The target is a DUF35 domain-containing protein from Actinomycetota.

Target sequence: MNIKRPIPIADLDSVAWWSAVSRHEFVCARCSDCNVWRWPARAICGACGSMTWEWQELSGNGTIASWIVNRHGFGGAFPLPSTVVLVRLAEQDDLLLPGGWAGSADGVDLSVGLSVVVGFEDIESEGGDSDQAVLSWGPRHD

Starting binder: GYIEIVDSKGETLKIIFDTGDFKDLSKESREVLKKKGDEAKLILIALILYDNPGEYSIEEAEEIVDELFNQ

A model of the two together, with the target as the first chain:
């Protein structure tokens, strides 16, 4: 018998966010009282203390704040190297969201401040169903 | 193996792992990461989430990184 871990209330907000990602919906928590965005969704707004917030859709535009190139392989199935980015969203200068990188796997095409746009990568589950996804950021060519 | 972190100032940080376990960072690597503060925490959380899609909640990833930084 497998015993599943109970899901804390804070984890339910994270589950909802990942569920939106799996539907290719790009949303983030926004405080209803002060309109400040936050990621992850937390029960209490860090700017004003409100407990009232809602999911709102983001533009999908941002700039690269930082990244990591993984050449170690922590036992995952992903080919190496792989790159994960942290993106500063157009909506708010201190709003940072993570995701994968759709460009070069070794991150050679990245630079701080590079304009990017959100995408989604569907992930095959162990059952072969793509019911999961991650964000996949790519260069925005204007 | 190793990972390379490029911070918001464009500075590259190389972190070497002796084992396959993310939690087994050397003391030296942990001290370098601690100097980078909250930015390093957030990108490591992202690494955990992205490298293990569907296996960790965001809060679980935060706990892993916080525990790493508190050793």
């Amino acid at each position: 018998m497998n015993i599943k871990r109970p899901i804390p209330i804070a984890d339910l907000d994270s589950v909802a966010w990942w569920s939106a990602v799996s539907r290719h919906e790009f949303v983030c928590a926004r405080c209803s009282d002060c309109n400040v965005w936050r990621w992850p969704a937390r029960a209490i707004c860090g700017a004003c203390g409100s407990m009232t917030w809602e999911w709102q859709e983001l533009s999908g535009n941002g700039t690269i704040a930082s990244w990591i190139v993984n050449r170690h392989g922590f036992g995952g199935a992903f080919p190496l190297p792989s790159t994960v980015v942290l993106v500063r969203l157009a909506e708010q200068d201190d709003l940072l969201l993570p995701g994968g990188w759709a460009g070069s796997a070794d991150g050679v095409d990245l630079s701080v401040g590079l304009s990017v746009v959100v995408g989604f990568e569907d992930i095959e589950s162990e059952g072969g169903d793509s019911d999961q996804a991650v964000l996949s950021w790519g260069p925005r060519h204007d | 193996g190793y990972i390379e972190i490029v911070d918001s100032k464009g500075e590259t940080l190389k972190i070497i792992f002796d084992t396959g376990d993310f939690k087994d960072l050397s003391k030296e690597s942990r001290e370098v990461l601690k100097k980078k503060g909250d930015e390093a925490k957030l990108i490591l959380i992202a690494l955990i989430l992205y490298d293990n899609p569907g296996e960790y909640s965001i809060e679980e990833a935060e706990e892993i990184v916080d525990e790493l930084f508190n050793q």

All structures and changes in binding described here are computed predictions, unconfirmed by measurement.

## Step 1

What do G1K, at the binder's N-terminus, and G20T, in a loop, do together?

Prediction: Computed binding holds level, so the starting design remains the running best. Thr20 rests against target His72, which Gly20 only grazed, but Lys1 loses glycine's backbone hydrogen bond to that histidine. The effects may cancel.

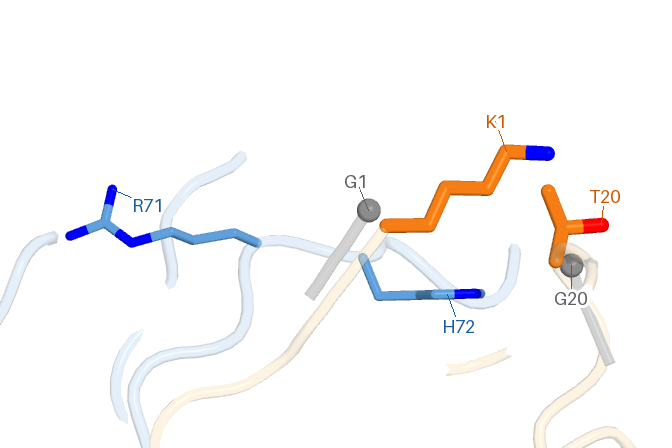
G20T and G1K near target Arg71 and His72, with old side chains gray, new ones orange and target residues blue. The close-ups each come from a single predicted structure, whose polar contacts are dashed; the text goes by what most predictions agree on, which may be fewer bonds.

## Step 2

How does G20D fare alongside L47F in helix 2?

Prediction: The pair is favored by the calculation and carried forward. Asp20 settles against target Phe74 and Gly75, while Phe47 keeps leucine's partners, target Ile68, Asn70 and Phe74. An aromatic ring may fill this largely nonpolar patch better, though neither edit is tested alone.

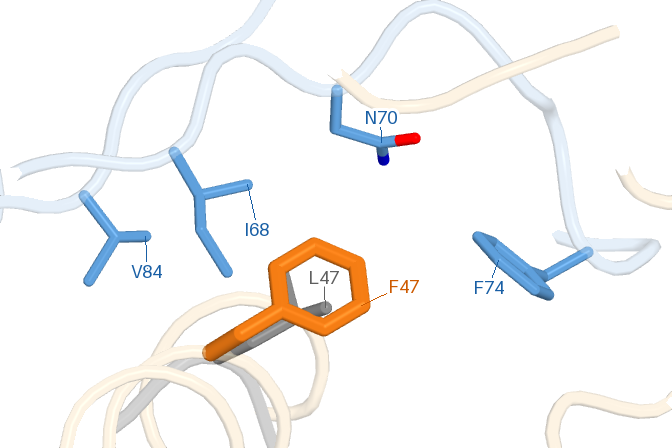
L47F with target Ile68, Asn70, Phe74 and Val84.

## Step 3

What follows from I48A and D51M, both in helix 2?

Prediction: There is no clear computed change, and neither is kept. Binder position 48 makes no lasting target contact either way. Met51 exchanges aspartate's hydrogen bond to target Asn70 for nonpolar contact with Phe78, apparently an even trade.

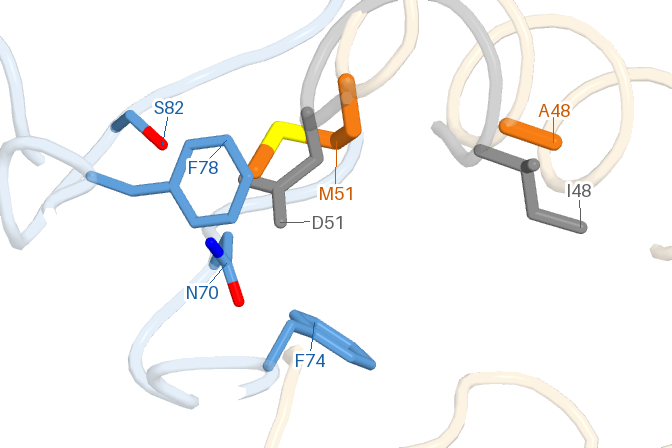
D51M and I48A with target Asn70, Phe74, Phe78 and Ser82.

## Step 4

Does A40I, in helix 2, matter?

Prediction: It is predicted to strengthen binding and joins the running best. Neither residue holds a target contact, but binder Ile43 now reaches target Val84 and Val85, and binder Ile3 regains Ile68, lost in step 2. The bulkier side chain may act indirectly, by adjusting how the helix sits.

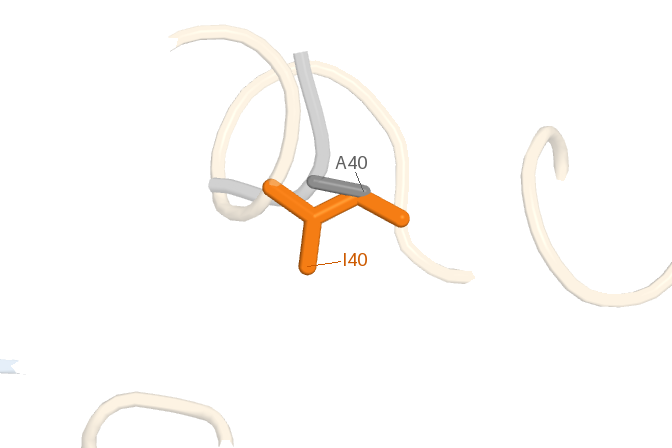
A40I, with no target residue close enough to draw.

## Step 5

How do D38N and L44H affect helix 2?

Prediction: Computed binding goes down, and both are dropped. Binder position 38 has no steady target partner, and His44, like leucine, only brushes target Ile68. These contacts do not explain the loss; polar histidine may disturb the binder's own packing.

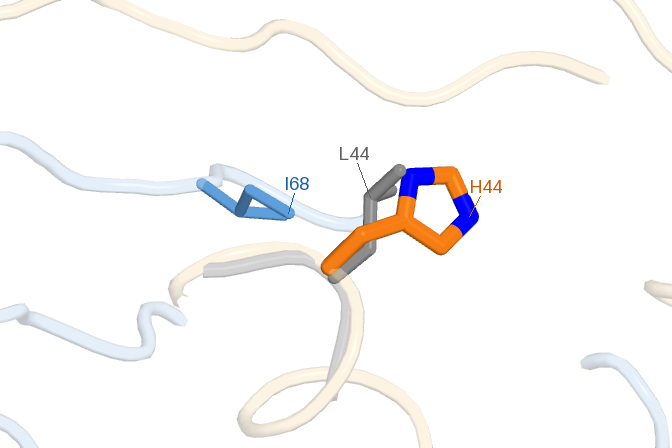
L44H beside target Ile68.

## Step 6

What about K41R, in the same helix?

Prediction: The calculation is indifferent, so Lys41 stays. Both side chains are long and positive, and neither engages the target steadily.

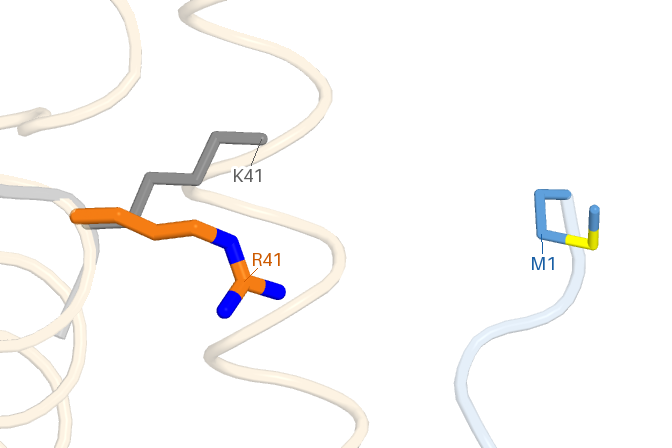
K41R with target Met1.

## Step 7

What comes of I58M and D66E in helix 3?

Prediction: Computed binding barely moves, and the running best stands. Met58 lies against target Trp39 and Pro40 as isoleucine did, suggesting that either nonpolar shape serves. Binder position 66 remains acidic and without a target partner.

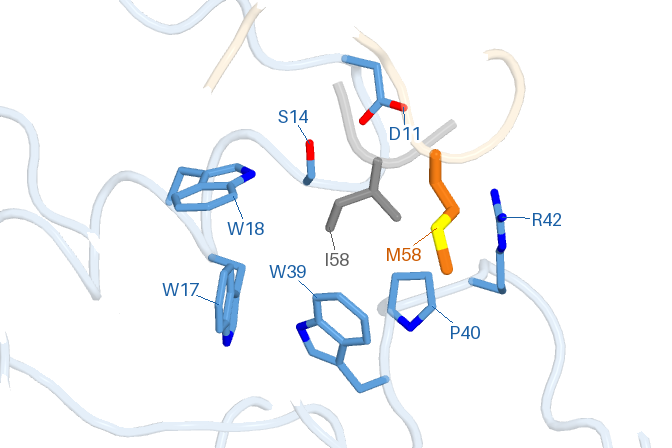
I58M with target residues including Trp39 and Pro40.

## Step 8

What happens when I43V and L44G shorten neighbors in helix 2?

Prediction: The result is a predicted loss, and neither is kept. Val43 retains target Trp67, Ile68 and Leu86 but no longer reaches Val84 and Val85. Gly44 gives up a faint touch on target Ile68, and glycine tends to destabilize helices. Either edit could be responsible.

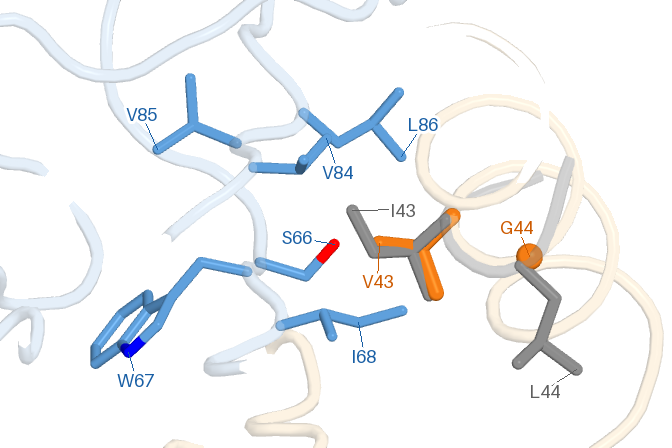
I43V and L44G with target Trp67, Ile68, Val84, Val85 and Leu86.

## Step 9

How does the loop respond to D20L?

Prediction: Computed binding is essentially unchanged, and Asp20 stays. Leu20 still meets target Phe74 but loses aspartate's packing and hydrogen bond at the Gly75 backbone. That bond seems dispensable, hinting that Phe47 mattered more in step 2.

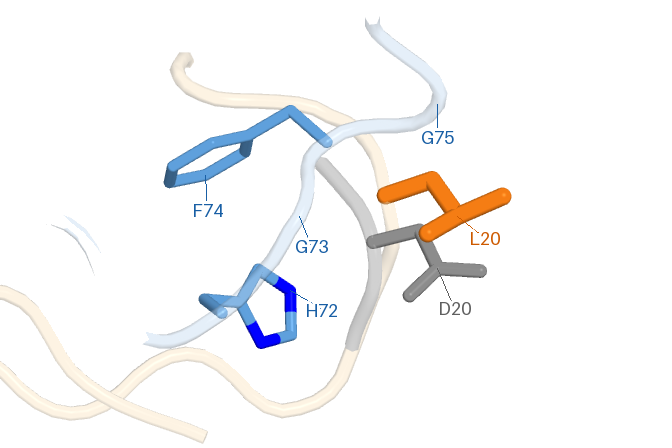
D20L with target His72, Gly73, Phe74 and Gly75.

## Step 10

What do V6I in strand 1 and D66N in helix 3 offer?

Prediction: Neither a gain nor a loss is predicted, so both are set aside. Ile6 preserves valine's packing and backbone pairing with target Trp67, as befits another branched, strand-friendly residue. Asn66, like aspartate, finds no target partner.

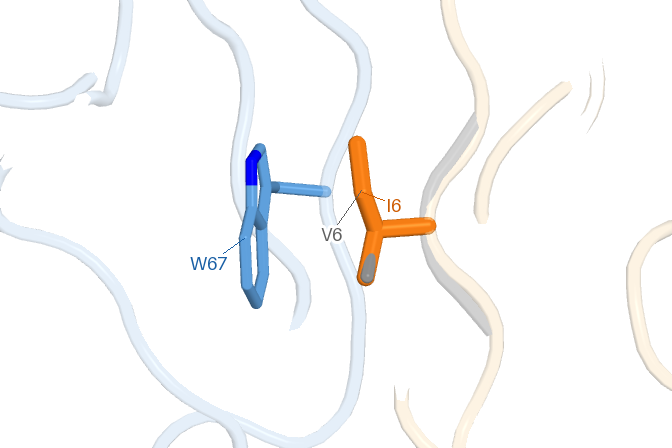
V6I beside target Trp67.

## Step 11

How do D51S in helix 2 and I58P in helix 3 fare?

Prediction: They come out about even in the calculation and are not adopted. Ser51 loses the hydrogen bond to target Asn70, and Pro58 keeps target Pro40 but lets go of Trp39. Neither lost contact appears essential.

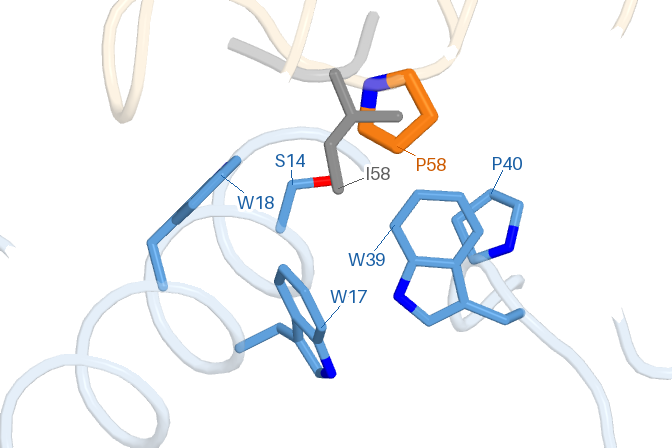
I58P with target residues including Trp39 and Pro40.

## Step 12

What results from L49F in helix 2 with E59T in helix 3?

Prediction: Computed binding stays much the same, as does the running best. Phe49 spreads over target Ser14, Trp17, Trp18 and Trp39, where leucine made only glancing contact. Thr59 trades packing on target Ala10 for a hydrogen bond to Asp11. More contact does not guarantee a predicted gain.

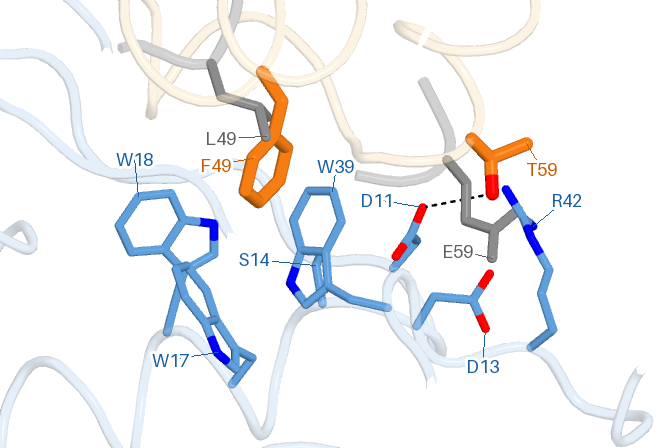
E59T and L49F with target residues including Asp11, Trp17, Trp18 and Trp39.

## Step 13

What if F17V in strand 2 and Y50L in helix 2 replace aromatic rings?

Prediction: Computed binding goes up, and both enter the running best. Val17 keeps target His72 and Phe74 and adds a backbone hydrogen bond to His72. Leu50 retains target Val84, Gly99 and Val134 while releasing Pro98 and Gly100. Smaller nonpolar side chains may seat more comfortably, but the credit cannot be divided.

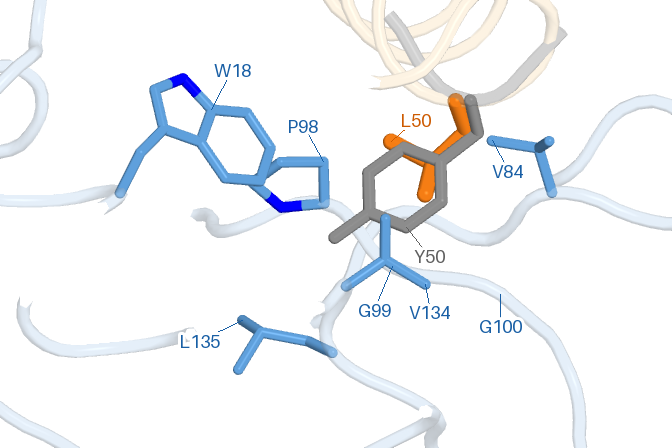
Y50L with target residues including Val84, Pro98, Gly99 and Val134.

## Step 14

Does L49H in helix 2 make a difference?

Prediction: No appreciable shift is computed, and Leu49 stays. His49 keeps leucine's packing on target Trp18 and adds a hydrogen bond to it. The cost of taking a polar group out of water may offset that bond.

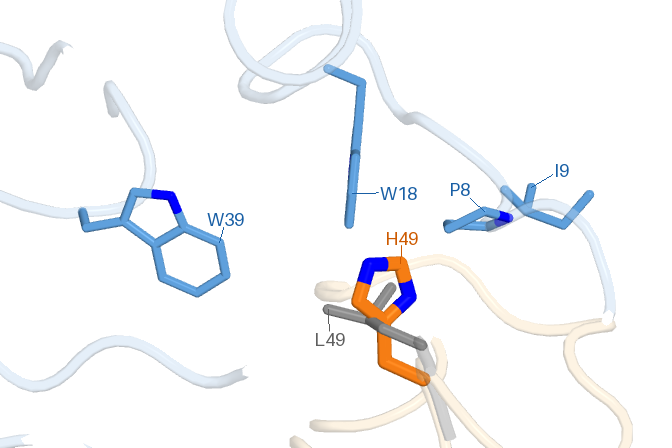
L49H with target Pro8, Ile9, Trp18 and Trp39.

## Step 15

How do I3L in strand 1 and F47Y in helix 2 perform?

Prediction: The pair is disfavored by the calculation and discarded. Leu3 keeps target Ile68 and Asn70, and Tyr47 adds a hydrogen bond to Asn70 to phenylalanine's contacts, but binder Tyr2 loses one to target Arg71. The hydroxyl may crowd this patch, or leucine may suit the strand less than isoleucine.

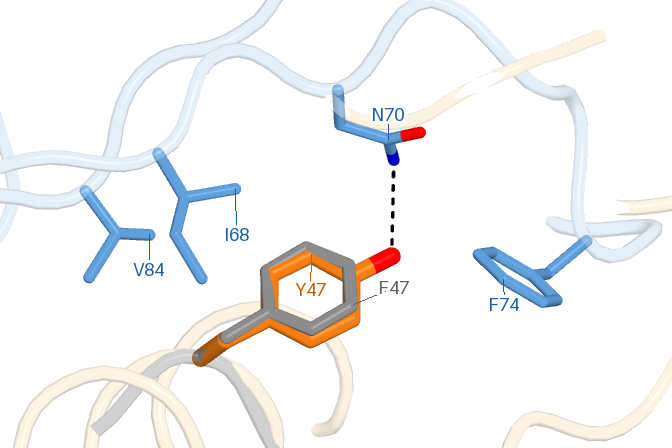
F47Y with target Ile68, Asn70, Phe74 and Val84.

## Step 16

What do L42P in helix 2 and P53F in the following loop do?

Prediction: They bring a predicted gain and are carried forward. Pro42 keeps target Leu86 but loses Leu96. Phe53 lies against target Phe74 and Gly75, whereas proline only skimmed Gln132 and Val134. Target Arg5 gains a salt bridge with binder Asp51 and a hydrogen bond with the Leu50 backbone. Aromatic packing and a shifted pose may both help, though neither edit is isolated.

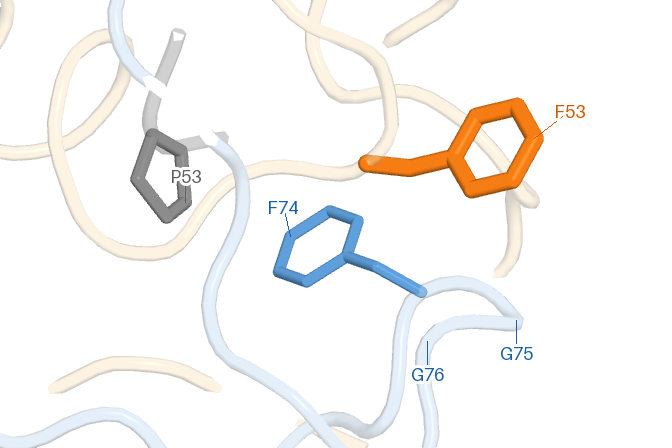
P53F with target Phe74, Gly75 and Gly76, the old binder laid onto the new pose.

## Step 17

What does lengthening the acid with D51E achieve in helix 2?

Prediction: Computed binding is about equal, so Asp51 stays. Glu51 preserves the salt bridge to target Arg5, the hydrogen bond to Ser82 and packing on Phe78 and Val84, adding a hydrogen bond to Asn70. Either acid seems able to reach the arginine.

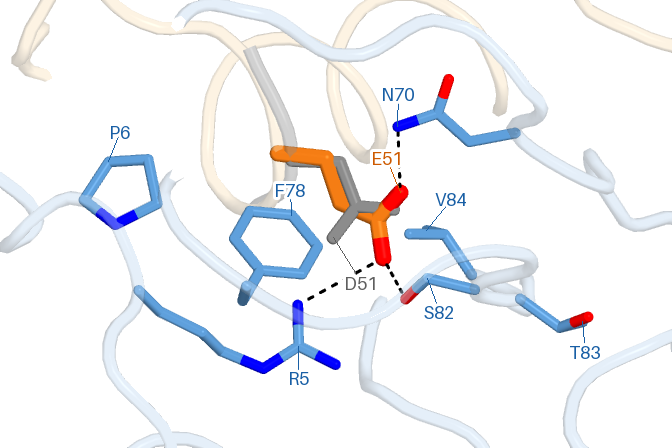
D51E with target residues including Arg5, Asn70, Phe78 and Ser82.

## What the predictions favor

The overall best design comes from step 16 and carries F17V, G20D, A40I, L42P, L47F, Y50L and P53F. Its predicted gain over the start is large, and its interface is modelled with confidence.

Final binder: GYIEIVDSKGETLKIIVDTDDFKDLSKESREVLKKKGDEIKPILIAFILLDNFGEYSIEEAEEIVDELFNQ

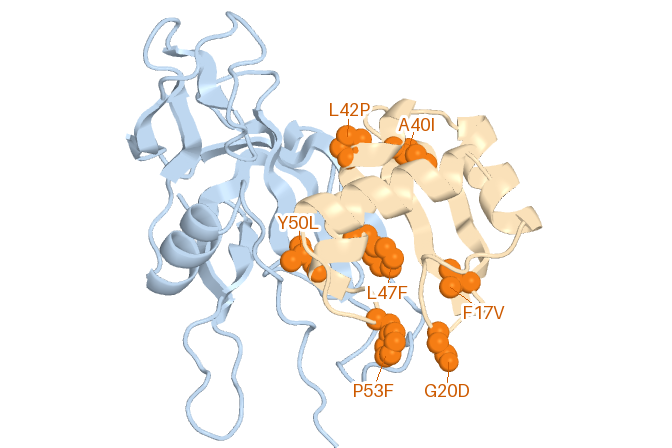
The final complex, with the target pale blue, the binder pale orange and side chains that differ from the start as orange spheres.

The predictions favor a binder whose first strand pairs with target Trp67, Val69 and Arg71, with binder Glu4 forming a salt bridge to Arg71. Helix 2 supplies the nonpolar face: Ile43 against target Ile68 and Val84 through Leu86, Phe47 against Ile68 and Phe74, and Leu50 against Val84 and Val134. Isoleucine at binder position 40 appears to help indirectly.

Target Phe74 is also flanked by binder Val17, Phe22 and Phe53, making nonpolar side chains a natural fit there. At the edges, an acid at binder position 51 suits target Arg5, binder Glu62 pairs with Arg42, and a nonpolar residue at position 58 meets Pro40. Binder positions 20, 49 and 58 tolerate varied side chains.

The predictions argue against shortening binder positions 43 and 44 together, combining Asn38 with His44, or combining Leu3 with Tyr47. An extra hydrogen bond alone, as at positions 49 and 51, is not enough to raise computed binding.